# Side-chain changes in a minibinder against a phage ABA sandwich domain protein

The binder covers a surface of a phage ABA sandwich domain-containing protein from Geobacteraceae that spans an exposed β-strand edge, the helices beside it and a neighboring sheet face. The 72-residue binder pairs its third strand with that edge and lays a helix on either side.

Target sequence: MGIYTHKALDLLEKHQLDAAIAEKFLGWKLEDDPEKSSCKRWFDENGKPTKYGTGCGMKLFHPSEDLNIAFPEIIERLKESNLTITCTVACDIYTCGIYNDKQREMAHWYDETLGVAICKAALKLLIRKAKKESPQ

Starting binder: NDDDRYVEVELGGNTVRLYPGGGVEVIINRVAPDFQAFFEQLQRILDETVPPEARARIRRRFIELFDALDDD

Modelled complex:
């Protein structure tokens, strides 16, 4: 899969969004589990197994639906990059905004669930960084 | 603009801003163990305190702000 466009990002279903976070944002790879033949496991960017997989007693990776996945796995990574993250809620709408150390907005997204807003904001950040680096 | 006024409090190391229109902004300084429960509770409080007739206007304002900031 190549780099996602904004249009492609808008159309992602939740399970596709979760996989895009793992693969593109986190650099993980989904591979066959050597000990459980019908199941796949997420391996991190260093080739080490994560606690996440597609079943067989492994935890499902669904940051779009579980903030207790989205915050440790996405937000902490963003903070390690010296970015500031704000989350807003107003009635039935949530937003996630990502700002640099000069308080400039780098990416934002809104959705009816905060997990989706976080995931799509993080992927939008990657898309914007890729576009900015391409013309050089 | 009056949308910039807020009351600010600290909760568990995070900064929470309460806006007169009923919106809440959380600046994430520290990841806490159960943000799922926190945001679910916050949403329930807003649902109980914001009258239904105001909800569509608040939603529209956030969408308009989002769209105005896109692609500049």
């Amino acid at each position: 899969m190549g780099i996602y466009t904004h249009k492609a990002l808008d159309l992602l279903e939740k399970h596709q969004l979760d996989a895009a976070i793992a693969e593109k944002f986190l650099g993980w790879k989904l591979e066959d589990d050597p000990e459980k033949s019908s199941c796949k496991r997420w391996f991190d960017e260093n080739g080490k197994p994560t606690k996440y997989g597609t079943g067989c007693g492994m935890k499902l990776f669904h940051p779009s639906e579980d903030l207790n996945i989205a915050f440790p796995e996405i937000i902490e990574r963003l903070k390690e990059s010296n970015l500031t993250i704000t989350c807003t809620v107003a009635c039935d709408i949530y937003t996630c905004g990502i700002y640099n150390d000069k308080q400039r907005e780098m990416a934002h997204w809104y959705d009816e669930t905060l997990g989706v807003a976080i995931c799509k904001a993080a992927l939008k950040l990657l898309i914007r960084k890729a576009k900015k680096e391409s013309p050089q | 603009n009056d949308d910039d006024r807020y009351v600010e409090v600290e909760l568990g190391g995070n900064t929470v801003r309460l806006y007169p229109g009923g919106g809440v902004e959380v600046i994430i300084n520290r990841v806490a163990p159960d943000f799922q429960a926190f945001f679910e509770q916050l949403q329930r409080i807003l649902d109980e305190t914001v009258p239904p007739e105001a909800r569509a206007r608040i939603r529209r304002r956030f969408i308009e702000l989002f769209d105005a900031l896109d692609d500049d």

All structures and outcomes here are computed from models of the interface rather than measured. Every change is made in the binder, and each variant is compared with the baseline, the best design up to that point.

## 1. D70Y

D70Y gives a poorer predicted binder. Binder Asp70, in the C-terminal loop, forms salt bridges with target Lys124 and Arg128. Tyrosine instead packs against target His6 and Trp109, which apparently does not repay the lost charge pairing. The starting design remains the baseline.

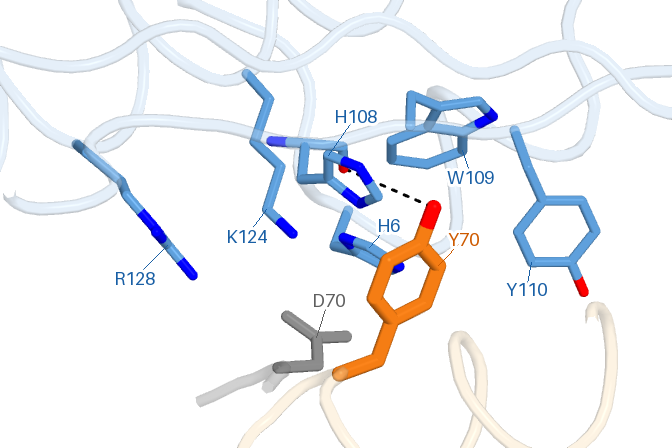
D70Y near target His6, Trp109, Lys124 and Arg128, with the old side chain gray, the new one orange and target residues blue. These views use one predicted model apiece and draw its polar contacts as dashes; the description keeps to bonds found in a majority of the models.

## 2. E25R, Q43R and F66W

Together, E25R, Q43R and F66W are predicted to boost binding. On the binder's strand, Arg25 keeps contact with target Thr86 but not Thr88. In helix 1, Arg43 retains glutamine's hydrogen bonds to target Tyr94 and the Cys91 backbone, and adds packing against Cys91 and Asp92. In helix 2, the larger Trp66 ring reaches target Thr95 as well as His108 and Tyr110. The contributions cannot be separated, and all three changes enter the baseline.

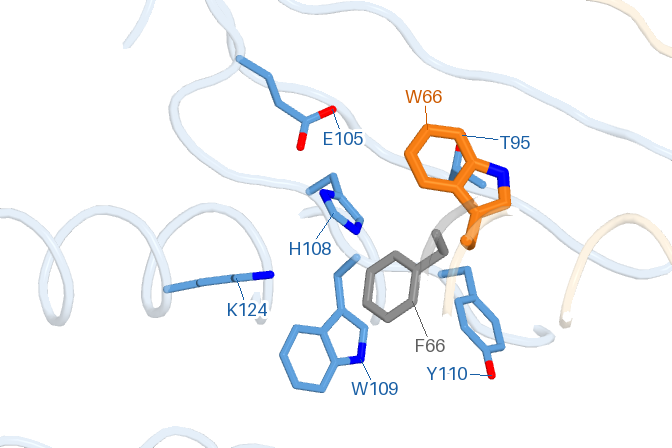
F66W with target Thr95, His108, Trp109 and Tyr110.

## 3. G21A

G21A leaves predicted binding essentially unchanged. Neither glycine nor alanine in this binder loop makes steady contact with the target, and the change is not kept.

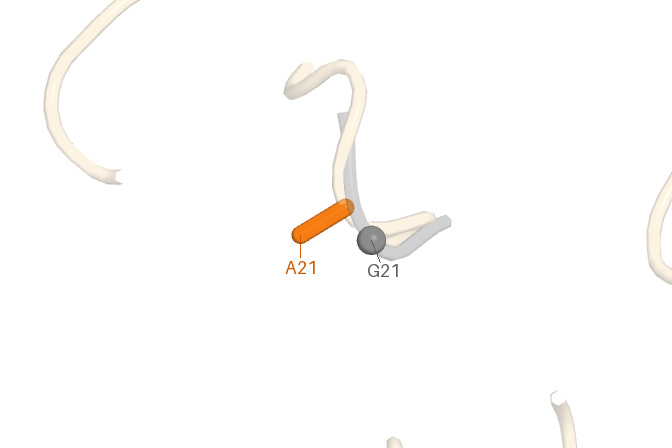
G21A, with no target residue close enough to draw.

## 4. W66T

With W66T, the modelled interaction gets weaker. Threonine touches target Trp109 and Tyr110 but loses Thr95 and His108, and binder Asp67 loses its hydrogen bond to Tyr110. A short, branched side chain probably spans this sheet face less well, so tryptophan stays.

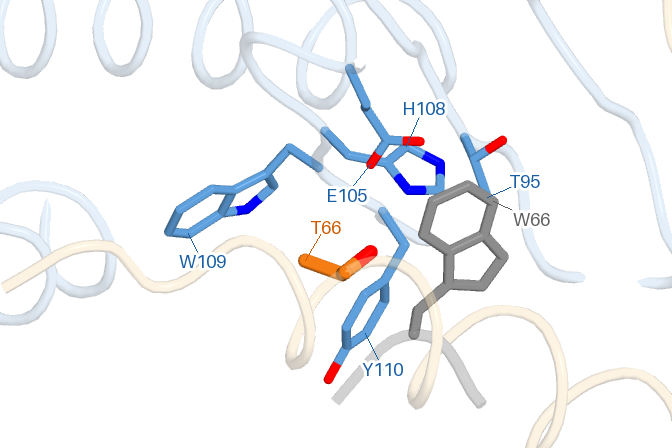
W66T with target Thr95, His108, Trp109 and Tyr110.

## 5. V31D

V31D is predicted to diminish binding sharply. Valine, in the loop before binder helix 1, packs against target Phe71, Pro72, Ile75 and Glu76. Aspartate makes no steady contact, and binder Ile28 loses its packing on target Ile85 and Cys87. A carboxylate is probably ill suited to a largely nonpolar patch bordered by glutamate. Valine is retained.

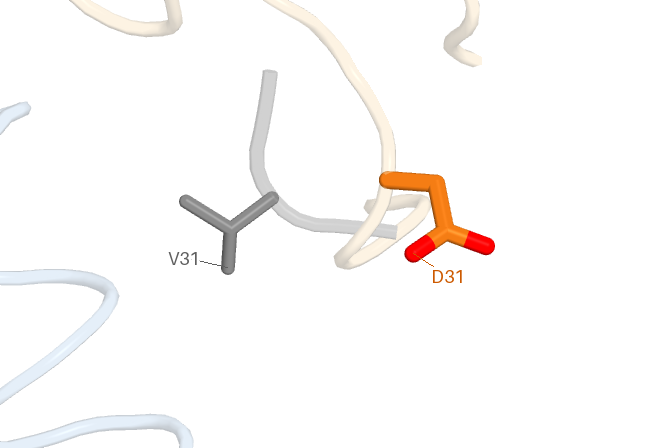
V31D, with the old binder laid onto the new pose and no target residue close enough to draw.

## 6. F38L and I63V

Combining F38L and I63V yields a much poorer predicted binder. Position 38 in helix 1 has no steady target contact before or after, and Val63 in helix 2 keeps isoleucine's contacts with target Ile93 and Tyr110. Binder Leu42 loses target Val89, but the contacts hardly explain so large a drop. Phe38 may support the binder's own fold. Neither change is kept.

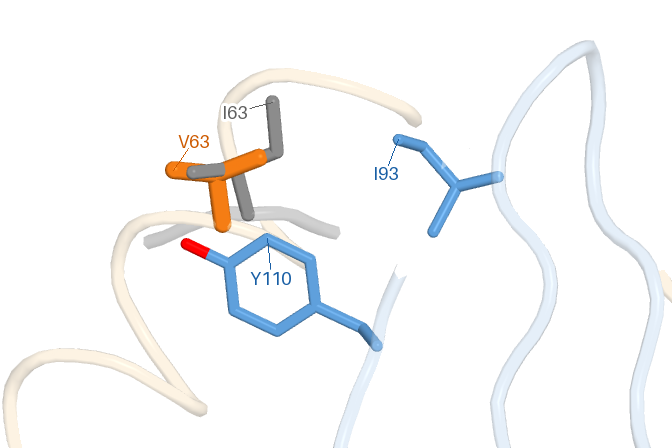
I63V with target Ile93 and Tyr110.

## 7. G23Q, L42F and D67N

The modelled interaction becomes far weaker with G23Q, L42F and D67N. Gln23, on the binder's strand, gains packing on target Thr88 and Ala90. However, Phe42 in helix 1 only grazes target Val89, where leucine packs, and Asn67 in helix 2 keeps the hydrogen bond to target Tyr110 but loses its packing there. The bulky ring may fit poorly, although no change is isolated. The baseline stands.

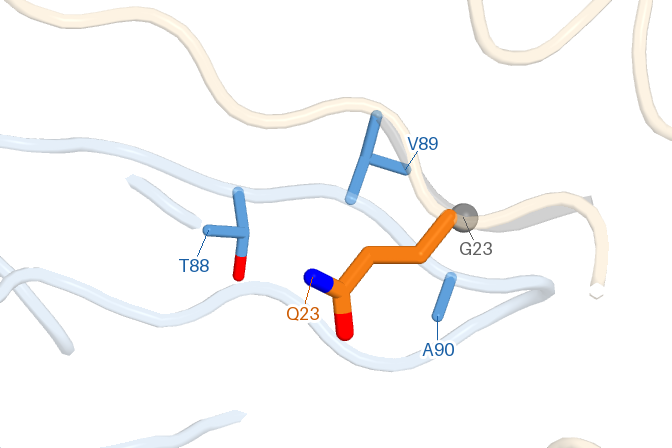
G23Q with target Thr88, Val89 and Ala90.

## 8. R43A

Predicted binding is about the same with R43A. Alanine gives up both hydrogen bonds and the packing around target Cys91, Asp92 and Tyr94, leaving only glancing contacts. Exposed polar contacts compete with water, which may explain why these add little. Arg43 stays in the baseline.

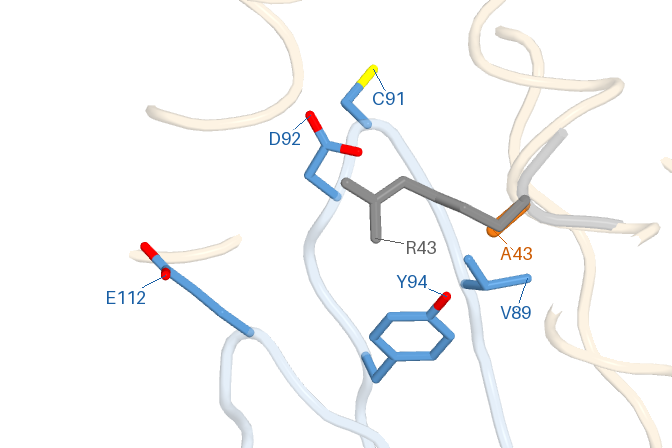
R43A with target Val89, Cys91, Asp92 and Tyr94.

## 9. Q36F, L42V and R59E

Q36F, L42V and R59E together are predicted to diminish binding severely. The complex cannot be modelled with confidence, so the new contacts are unknown. In the baseline, binder Gln36 hydrogen-bonds to the target's Leu67 backbone, Leu42 packs on target Val89, and Arg59 forms salt bridges with target Asp92 and Glu112. Charge reversal beside two acids is a plausible but unproven cause. All three changes are discarded.

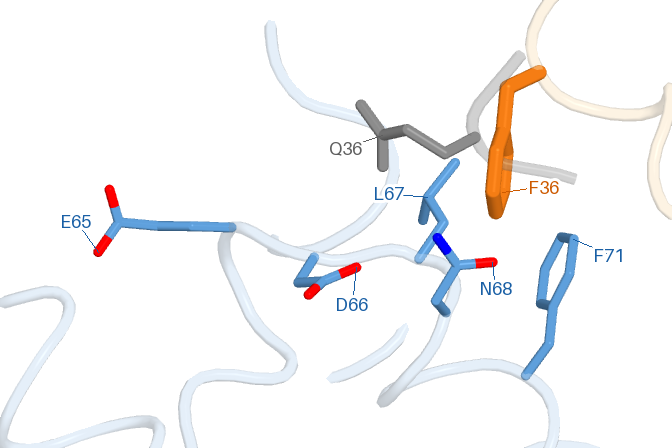
Q36F with target Asp66, Leu67, Asn68 and Phe71.

## 10. G21A and G23Y

Pairing G21A with G23Y produces a better predicted binder. Ala21 still lies away from the target, while Tyr23 packs on target Ala90, which glycine only brushes. Binder Phe39 and Arg43 also gain contact with target Val89. Because G21A alone is neutral, the ring covering the strand edge is the likelier source of the gain. Both changes join the baseline.

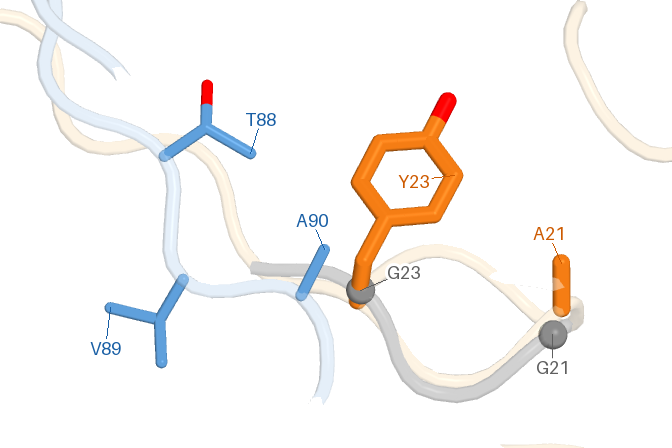
G23Y and G21A with target Thr88, Val89 and Ala90.

## 11. F35A and F39L

F35A with F39L has no clear effect on predicted binding. In binder helix 1, Ala35 still touches target Phe71, adds Leu67 and keeps its backbone hydrogen bond to Asn68. Leu39 holds target Leu67 and Leu114, trading Phe71, Cys87 and Val89 for Tyr94. This patch seems to accept smaller nonpolar groups, but the baseline keeps both phenylalanines.

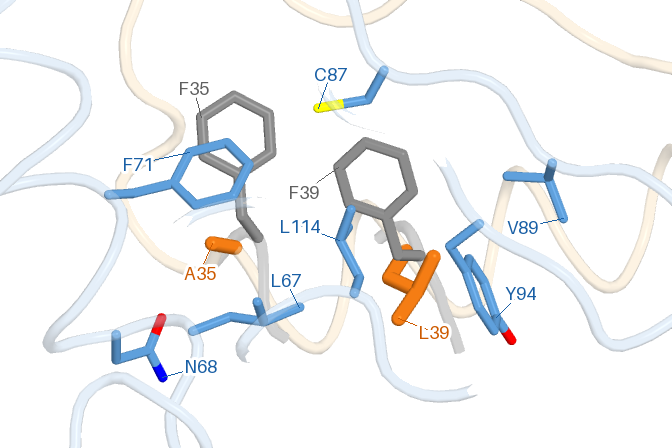
F39L and F35A with target Leu67, Phe71, Tyr94 and Leu114.

## 12. R25N and Q36K

R25N and Q36K weaken the modelled interaction. Asn25 loses arginine's packing on target Thr86. Lys36 scarcely reaches target Leu67 and Asn68, forfeiting the packing and both hydrogen bonds made by Gln36. Either loss could be responsible, and neither change is carried forward.

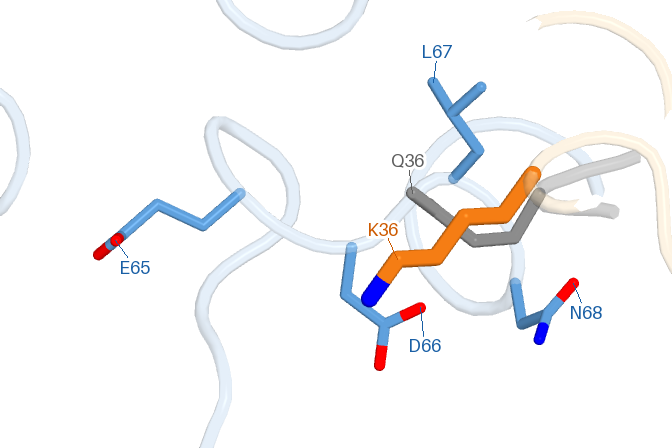
Q36K with target Glu65, Asp66, Leu67 and Asn68.

## 13. V31T, F35L and W66E

With V31T, F35L and W66E, the modelled interaction holds roughly steady. Binder Thr31, shaped like valine, keeps packing on target Phe71 and adds a hydrogen bond to Glu76. Leu35 retains target Phe71 but loses the backbone bond to Asn68. Glu66 preserves tryptophan's contacts with target Thr95, His108 and Tyr110, despite lying near the like-charged Glu105. Gains and losses may cancel, and the baseline is unchanged.

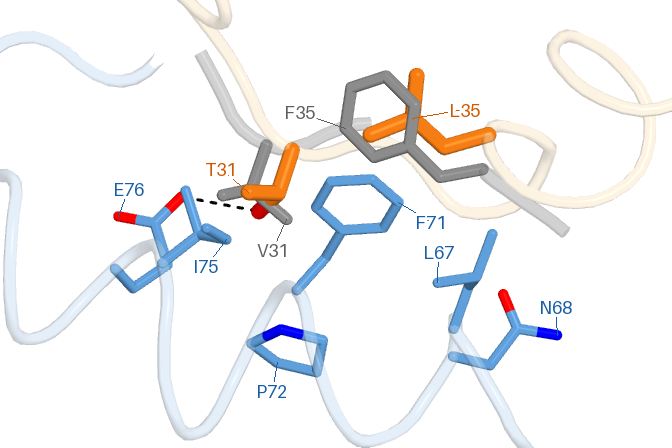
V31T and F35L with target Asn68, Phe71, Ile75 and Glu76.

## 14. L69M

L69M is predicted to boost binding. Leucine in the binder's C-terminal loop only skims the target, whereas methionine packs against target His6, His108, Trp109 and Tyr110. Its longer, flexible side chain probably fits better among these rings. Binder Phe62 gains contact with target Ile93 and Tyr110, while Trp66 leaves Thr95 and His108. Met69 enters the baseline.

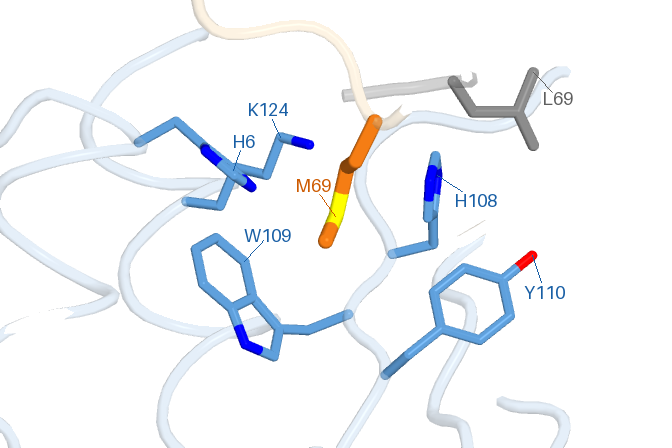
L69M with target His6, His108, Trp109 and Tyr110, the old binder laid onto the new pose.

## 15. V26L

V26L makes a far poorer predicted binder. The backbone pairing with target Cys87 survives, but binder Ile28 loses its backbone hydrogen bond to target Lys79, and Val31 loses target Phe71. Valine's β-branched shape favors strands, and leucine may displace the following loop. Val26 is retained.

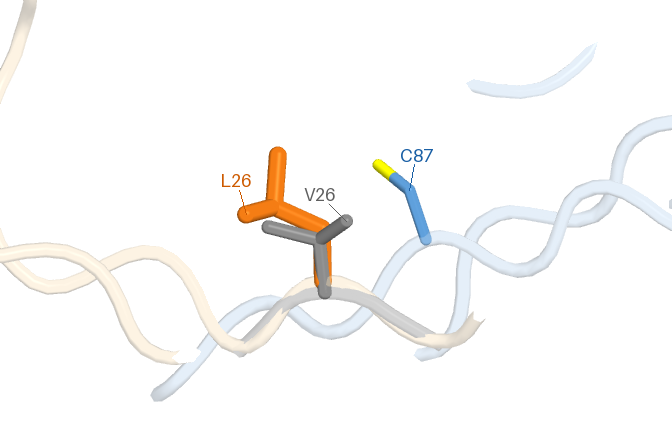
V26L with target Cys87.

## 16. I63V

On its own, I63V makes little difference to predicted binding. Both side chains pack on target Ile93, so the extra carbon appears dispensable. This points toward F38L as the problem in variant 6, although the baseline has since changed. Isoleucine stays.

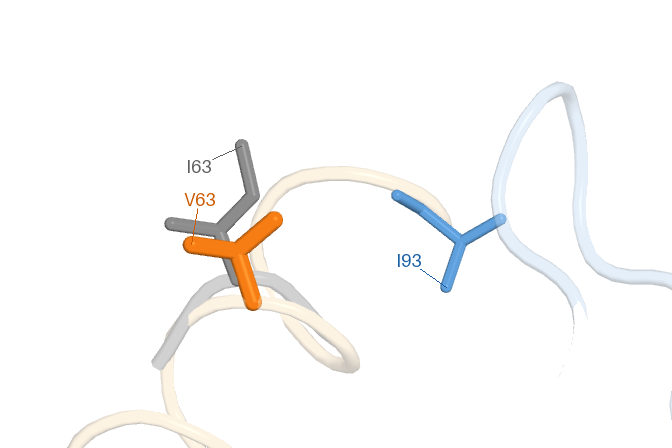
I63V with target Ile93.

## 17. R59N

The modelled interaction weakens with R59N. Asparagine in binder helix 2 hydrogen-bonds to target Asp92 and packs on Asp92 and Ile93, but the salt bridges to Asp92 and Glu112 are gone. This acidic pair appears to prefer a long, positive side chain, and the baseline keeps arginine.

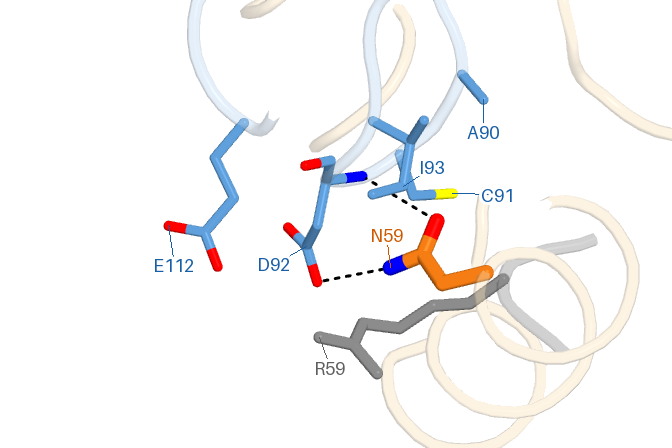
R59N with target Asp92, Ile93 and Glu112.

## 18. V26A, F39M and I58L

V26A, F39M and I58L are jointly predicted to diminish binding greatly. Binder Ala26 keeps the backbone pairing with target Cys87, but Ile28 loses its packing on target Ile85. Met39 gains target Tyr94 while losing Leu67, Phe71 and Val89, and Leu58 in helix 2 slips off target Ala90. The drop fits a need for valine at position 26 without isolating it. None of the changes is kept.

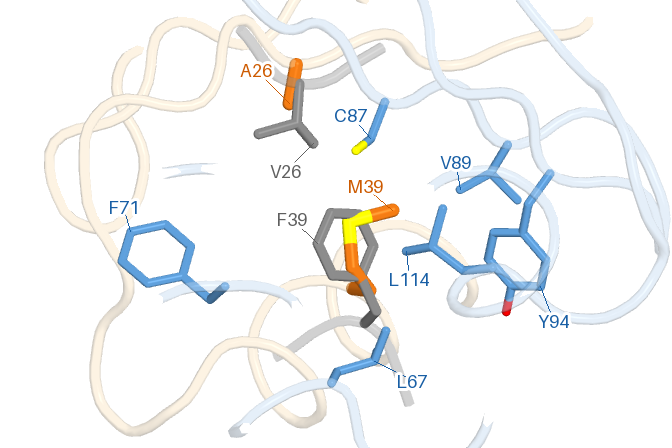
F39M and V26A with target Leu67, Phe71, Cys87 and Val89.

## The final design and what the target favors

The best design is variant 14, which carries G21A, G23Y, E25R, Q43R, F66W and L69M. It is a far better predicted binder than the start, and its interface is modelled with confidence.

Final binder: NDDDRYVEVELGGNTVRLYPAGYVRVIINRVAPDFQAFFEQLRRILDETVPPEARARIRRRFIELWDAMDDD

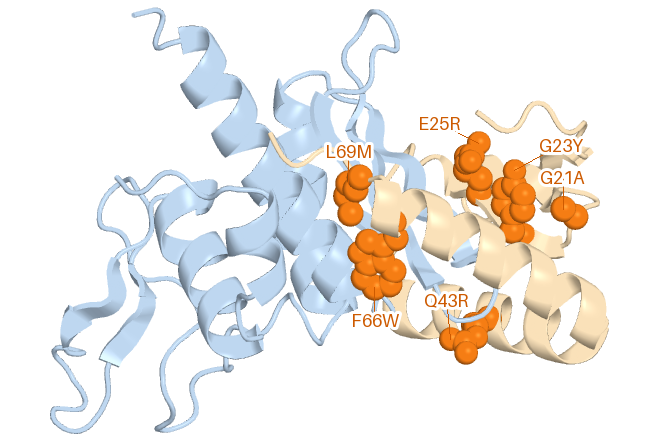
The final complex, with the target pale blue, the binder pale orange and side chains that differ from the start as orange spheres.

The predictions favor a binder strand that pairs through Val24, Val26 and Ile28 with target Val89, Cys87 and Ile85, with valine at position 26 and probably an aromatic ring at 23. The patch around target Leu67 and Phe71 suits a small, uncharged, branched residue at binder position 31 and nonpolar side chains at 35 and 39. On the sheet face around target Tyr110, the models favor methionine at binder position 69 and a side chain with more reach than threonine at 66. Charges should complement the target, with binder Arg59 facing Asp92 and Glu112, and Asp70, which pairs with Lys124 and Arg128 in the starting model.

Binder positions 43 and 63 tolerate smaller side chains. The predictions argue against aspartate at 31, leucine at 26, and removing the charge at 59 or 70. Phe38, Gln36 and Leu42 are also best preserved, although the evidence for them comes only from combined changes.